Engineer: The target is a DUF3892 domain-containing protein from Pseudomonas.

Target sequence: MYIQRIRVSKQTGNIVYVAAYEPGSDTFYWVHRGFIAQLINQGVPFNTRYKKGENWVTGARVEVYEGDFLRTVANGTERDNLESLPTEKV

Starting binder: MTLKEFWKKLMKAFKKFMDDMMEDIMEKMEDDEDDDKDDDDDDDIRRRKRILRRFRRNRDRVYNLMERLLSSPISPDEILRIFLRMFSDPI

Co-folded model of the target and the binder:
């Protein structure tokens, strides 16, 4: 599964929703981060994905921290972090 | 992994999320016993309640589909898609 966009709280700045994409599909769903965290805990793999030029690039693995928050595994590249994805404030 | 095992993992994730969301709502309501309750400070609580109602509303539909999905040539990816579609925020 891929995460390509995020929605953050205007009040806290924390991620609330992520746009979850299936591999090979343009269909996506806005899903609460807490449900994504539980899917990861059950072994469903999530990576960020970002556009580099005209091509999609698979980004970092997404992991759960501090209960039900999401972060990207450090790989030395900031571009593929969750915080670098296209963001809406909600 | 079998479809039955995958389904059990999805339902475990779903249940954990609902339980955590409910606990979080109840904790926030206790903090809101002060007189600073207005519509602006409860956007997060209101969002969480809406999400929880959507998850509860769709839970029975998912259970009713379970036997049919497990006996069909459906992939784990398609099951996951059905789950995400049912539980997505409609915006």
């Amino acid at each position: 599964m891929y995460i390509q966009r995020i929605r953050v709280s205007k009040q806290t700045g924390n991620i609330v929703y992520v746009a979850a994409y299936e591999p090979g599909s343009d269909t996506f769903y806005w899903v609460h981060r807490g449900f994504i965290a539980q899917l990861i805990n059950q072994g469903v793999p999530f990576n960020t994905r970002y556009k580099k030029g005209e091509n999609w690039v698979t980004g970092a693995r997404v992991e759960v921290y501090e209960g039900d928050f999401l972060r990207t595994v450090a790989n030395g590249t900031e571009r593929d972090n969750l915080e670098s994805l296209p963001t809406e404030k909600v | 992994m079998t479809l039955k095992e995958f389904w059990k993992k999805l339902m475990k994730a779903f249940k954990k999320f609902m339980d955590d969301m409910m606990e979080d709502i109840m904790e926030k309501m206790e903090d809101d016993e002060d007189d600073d309750k207005d519509d602006d400070d409860d956007d997060d609580i209101r969002r969480r309640k809406r999400i929880l109602r959507r998850f509860r509303r769709n839970r029975d539909r998912v259970y009713n589909l379970m036997e049919r999905l497990l006996s069909s040539p459906i992939s784990p990816d398609e099951i996951l898609r059905i789950f995400l579609r049912m539980f997505s925020d409609p915006i």

Analyst: Structures and binding changes alike are computed predictions, not laboratory measurements.

Engineer: The first step changes the binder's F to V at position 14 and F to M at positions 83 and 87. What happens?

Analyst: Predicted binding is much weaker. F14 in helix 1 and F83 in helix 3 originally graze target F35, while F87 has no steady contact. The variant cannot be placed reliably, so its contacts are unknown. The start remains the working design.

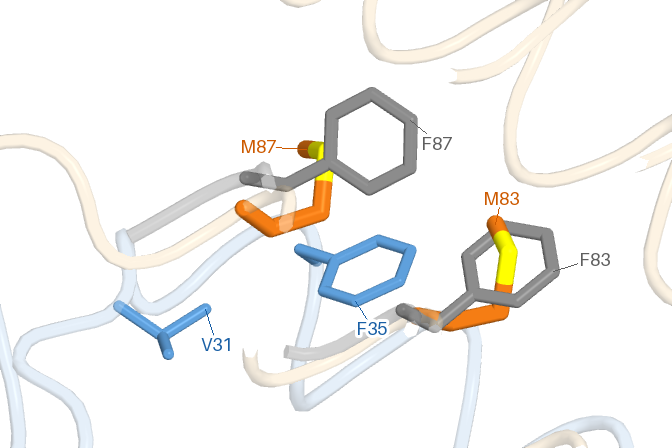
F to M at positions 83 and 87 near target V31 and F35, with old side chains gray, new ones orange and target residues blue. In every panel, a dashed line is a polar contact in that particular model; the discussion ignores those that don't recur across predictions.

Engineer: And F to L at position 17, L to Q at 80 and R to Y at 81?

Analyst: That ranks far lower, with no dependable pose. Binder F17 normally lies against target H32, G34 and F35, L80 meets target M1, and R81 forms a salt bridge with target E22. Losing the ring, the hydrophobic contact or the charge could each matter.

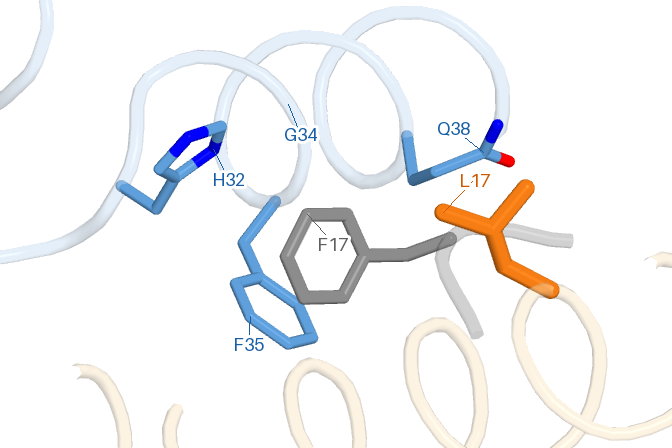
F to L at position 17, beside target H32, G34, F35 and Q38.

Engineer: What about D to R at position 77 with F to M at 87?

Analyst: Predicted affinity is lower. R77 brushes target E22, as D77 does, and also P23, while M87 gains contact with target F35. These contacts don't explain the decline.

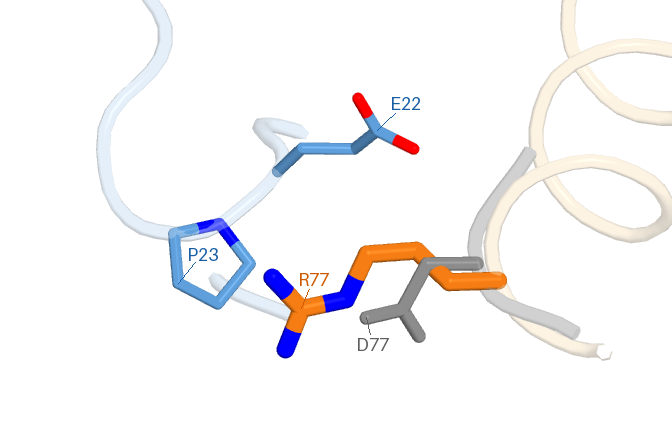
D to R at position 77, beside target E22 and P23.

Engineer: L to N at position 10, F to M at 17 and I to V at 91?

Analyst: The predicted effect is strongly negative, and the pose is uncertain. In the working design, L10 skims target L39 and the terminal I91 rests against target R7. F17 loses its ring too, so no single cause stands out.

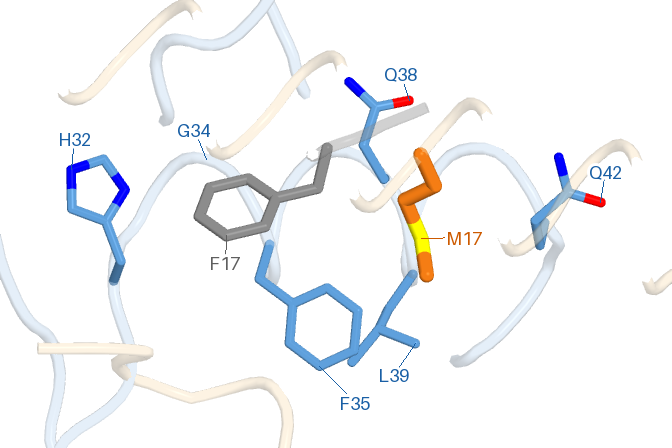
F to M at position 17, overlaid on the earlier pose near target H32, G34 and F35.

Engineer: How about F to M at position 55, S to A at 88 and D to N at 89?

Analyst: It ranks much lower. Beforehand, F55 in helix 2 meets target F35, S88 meets target Y29, and D89 shares a backbone hydrogen bond with target W30. Asparagine could in principle keep that bond, but no trustworthy pose shows whether it does.

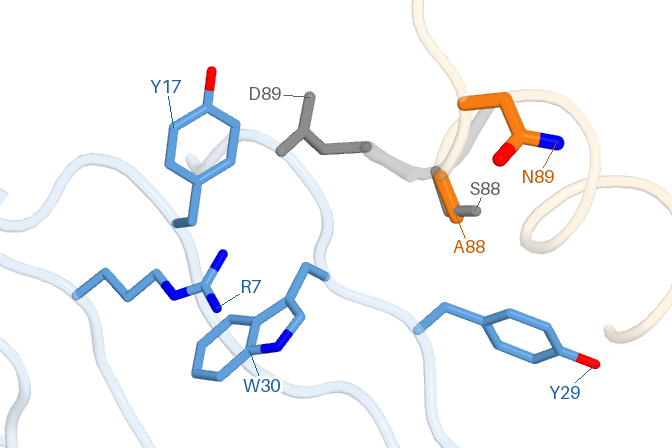
S to A at position 88 and D to N at 89, near target Y17, Y29 and W30.

Engineer: F to N at position 17, R to Y at 81 and I to Y at 91?

Analyst: Predicted binding is far weaker, with the placement unresolved. Small, polar asparagine probably replaces F17 poorly against target H32 and F35, and tyrosine cannot keep R81's salt bridge. Neither loss is isolated.

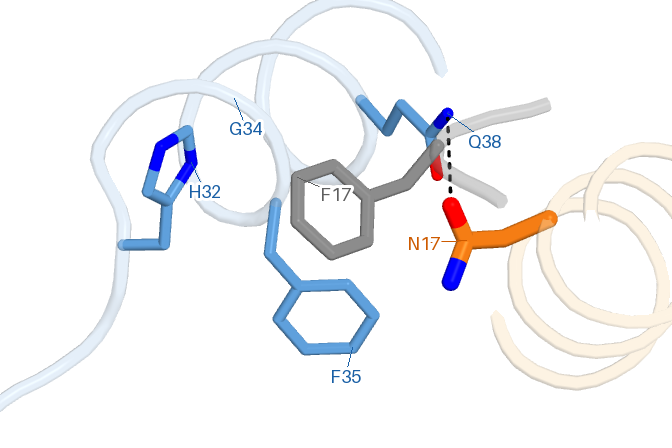
F to N at position 17, beside target H32, G34, F35 and Q38.

Engineer: What follows from I to A at position 51 and L to Y at 84?

Analyst: Much lower predicted affinity, and no reliable pose. I51 starts against target Y17 and H32, and L84 against target M1 and Y29. Alanine may leave a gap, while tyrosine may crowd its site.

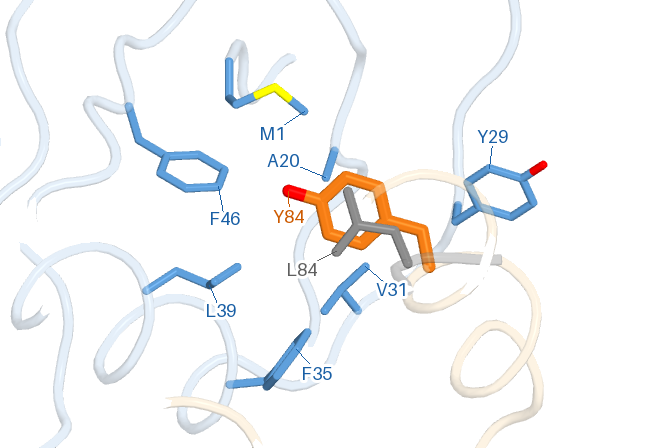
L to Y at position 84, near target M1, Y29, V31 and F35.

Engineer: And D to N at position 43 with L to V at 84?

Analyst: This also ranks far lower, its position on the target unclear. D43 has no steady target contact, so suspicion falls on valine, which is shorter than leucine and less favorable in a helix.

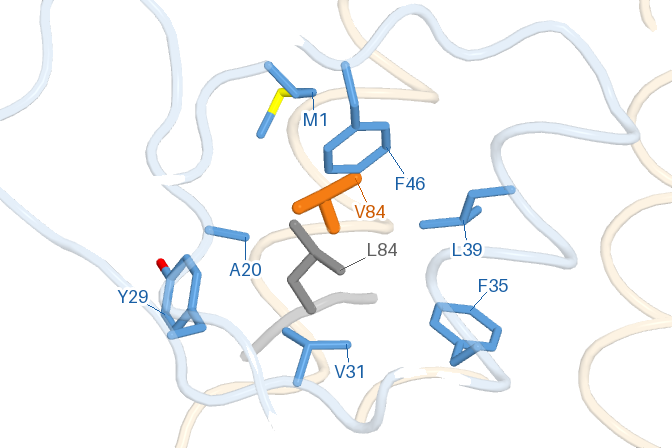
L to V at position 84, near target M1, Y29, V31 and F35.

Engineer: K to T at position 9, F to I at 55 and D to K at 89?

Analyst: The predicted effect is sharply negative. The original residues touch target Q42, F35 and Y17, respectively. Lysine at 89 might be repelled by nearby target R7, but the new contacts are unknown.

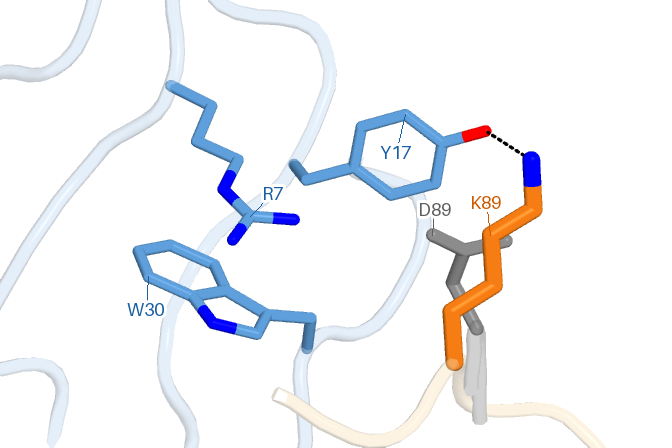
D to K at position 89, beside target R7, Y17 and W30.

Engineer: What about K to G at position 16, R to K at 47 and R to L at 85?

Analyst: Predicted binding is much weaker, without a credible pose. K16 ordinarily leans on target Q38, R47 on target V16 and Y17, and R85 on target Y29. Besides removing a side chain, glycine may loosen helix 1.

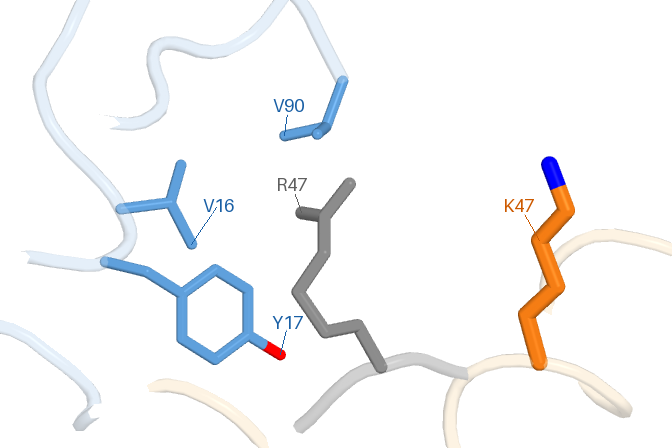
R to K at position 47, overlaid on the earlier pose near target V16, Y17 and V90.

Engineer: K to M at position 16, L to F at 80 and R to I at 85?

Analyst: It ranks far lower and cannot be placed with confidence. Phenylalanine may be too bulky beside target M1, and branched isoleucine may lie along target Y29 less well than arginine.

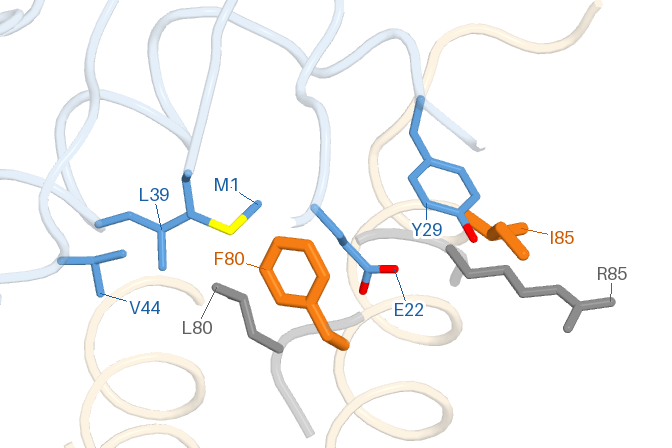
L to F at position 80 and R to I at 85, near target M1, E22 and Y29.

Engineer: And K to E at position 12, F to I at 17 and R to E at 85?

Analyst: Predicted affinity is far lower, again with an uncertain pose. Charges reverse where the binder meets target Q42 and Y29, and F17's ring disappears. Any of these could contribute.

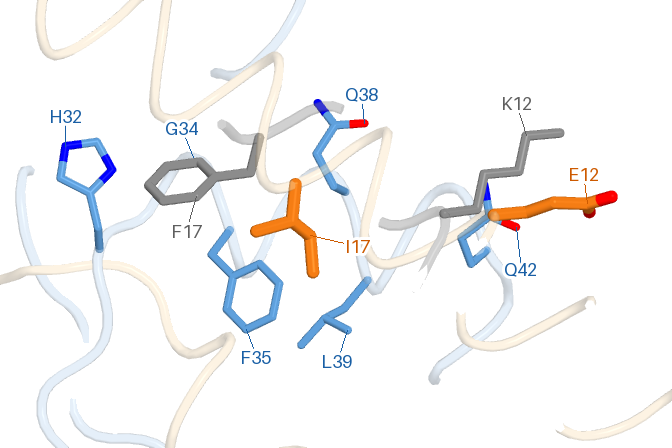
F to I at position 17 and K to E at 12, overlaid on the earlier pose near target H32, F35 and Q42.

Engineer: K to R at position 49 with D to R at 77?

Analyst: The predicted effect is about neutral. Position 49 has no steady target contact either way. R77 gains a hydrogen bond to the backbone of target P23 without evident benefit, so the start is still the working design.

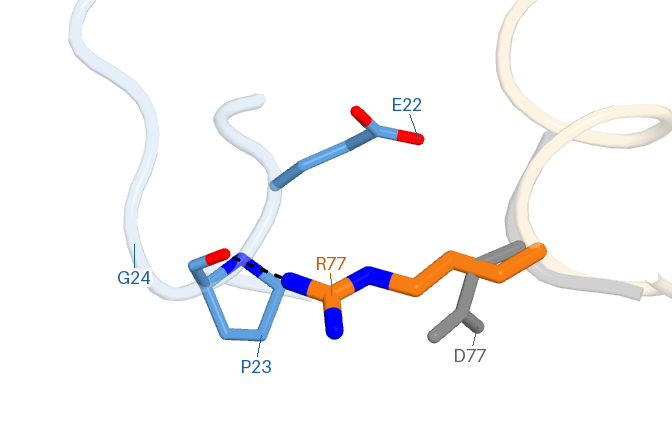
D to R at position 77, beside target E22, P23 and G24.

Engineer: How about N to T at position 58 and F to M at 83 and 87?

Analyst: Predicted binding is much stronger, and this becomes the working design. Both methionines settle against target F35, which the old rings scarcely engage; flexible chains plausibly fit around it better. Position 58 makes no steady contact before or after. The first step includes the same methionines, which suggests that losing F14 is costly there, though T58 could be helping indirectly here.

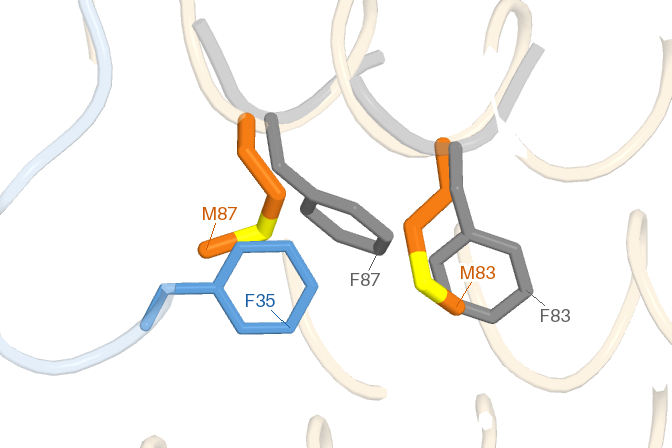
F to M at positions 83 and 87, beside target F35.

Engineer: From there, K to G at position 12 and F to V at 17?

Analyst: That ranks far lower, with no dependable placement. Glycine removes the side chain meeting target Q42, and valine probably cannot span target H32, G34 and F35 as F17 does.

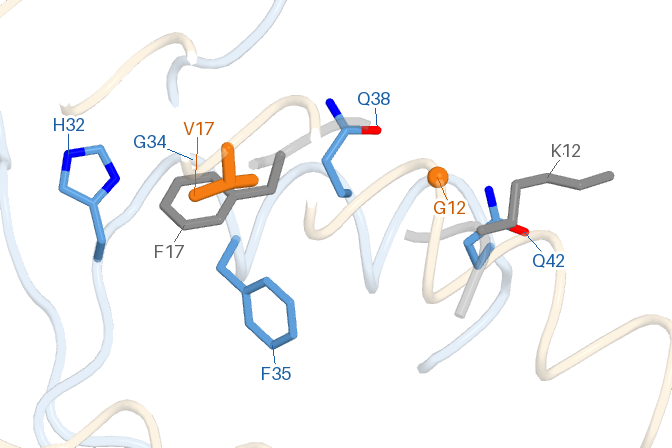
F to V at position 17 and K to G at 12, near target H32, F35 and Q42.

Engineer: And D to R at position 77 with P to L at 90?

Analyst: The predicted effect is positive, and both substitutions join the working design. Where D77 has no steady contact, R77 forms a salt bridge with target E22 and a hydrogen bond to the backbone of target P23. Neither residue at 90 holds a contact, but neighboring I91 gains target Y17, W30 and V31, perhaps because removing proline frees the tail. Since R77 brings no gain in earlier combinations, it cannot take sole credit.

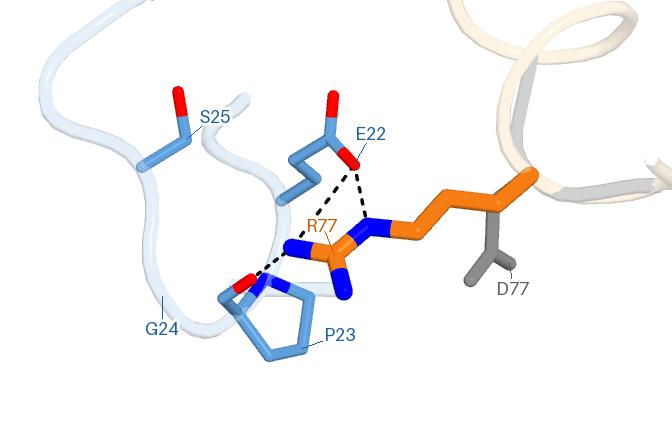
D to R at position 77, beside target E22, P23, G24 and S25.

Engineer: M to Q at position 21 and R to Q at 77?

Analyst: Predicted affinity is essentially unchanged, so the working design stays. Q21 only grazes target H32, where M21 sits firmly, and Q77 loses the salt bridge and hydrogen bond. Those contacts therefore seem dispensable.

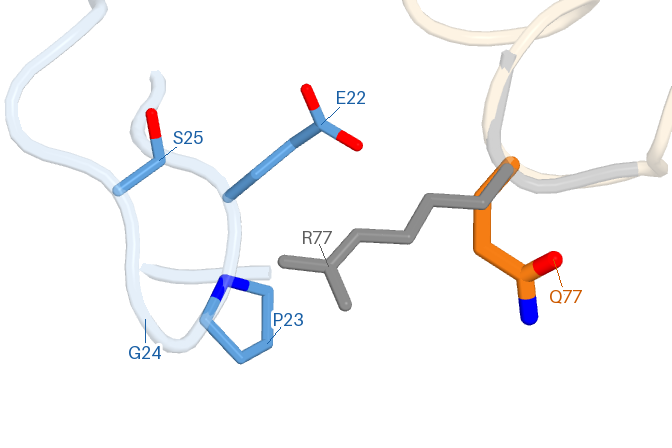
R to Q at position 77, beside target E22, P23, G24 and S25.

Engineer: K to A at position 9 and L to V at 10?

Analyst: It ranks about the same, and neither substitution is kept. Old and new residues alike only skim target Q42 and L39. Binder I91 loses contact with target V31 at no apparent cost.

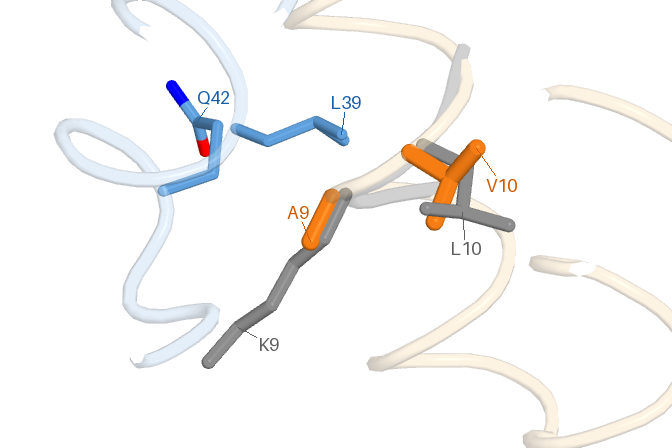
K to A at position 9 and L to V at 10, near target L39 and Q42.

Engineer: Which design ranks highest overall?

Analyst: The one carrying N to T at position 58, D to R at 77, F to M at 83 and 87, and P to L at 90. Its predicted binding is far stronger than the start's, with a confidently modelled interface.

Final binder: MTLKEFWKKLMKAFKKFMDDMMEDIMEKMEDDEDDDKDDDDDDDIRRRKRILRRFRRTRDRVYNLMERLLSSPISPREILRIMLRMMSDLI

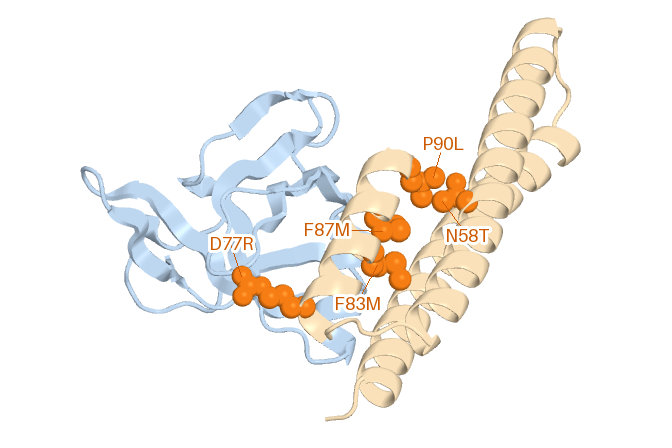
The final complex, with the target pale blue, the binder pale orange and substituted side chains as orange spheres.

Engineer: What does this target want from a binder?

Analyst: The predictions favor hydrophobic side chains around target F35: aromatic F14 and F17, with flexible M83 and M87. Binder K12, A13 and K16 line the same target helix. In the binder's helix 3, they favor leucines at 80 and 84 against target M1 and Y29, arginines at 81 and 85 along target Y29, and R81 paired with target E22. Small, polar S88 hydrogen-bonds to the backbone of target W30, and hydrophobic I91 lies against the target's strands.

Binder positions 9, 10, 21 and 77 appear more tolerant. The predictions argue against replacing F17, resizing L84 or giving up R81 or R85, although each warning comes from combined substitutions, so the individual costs remain inferences.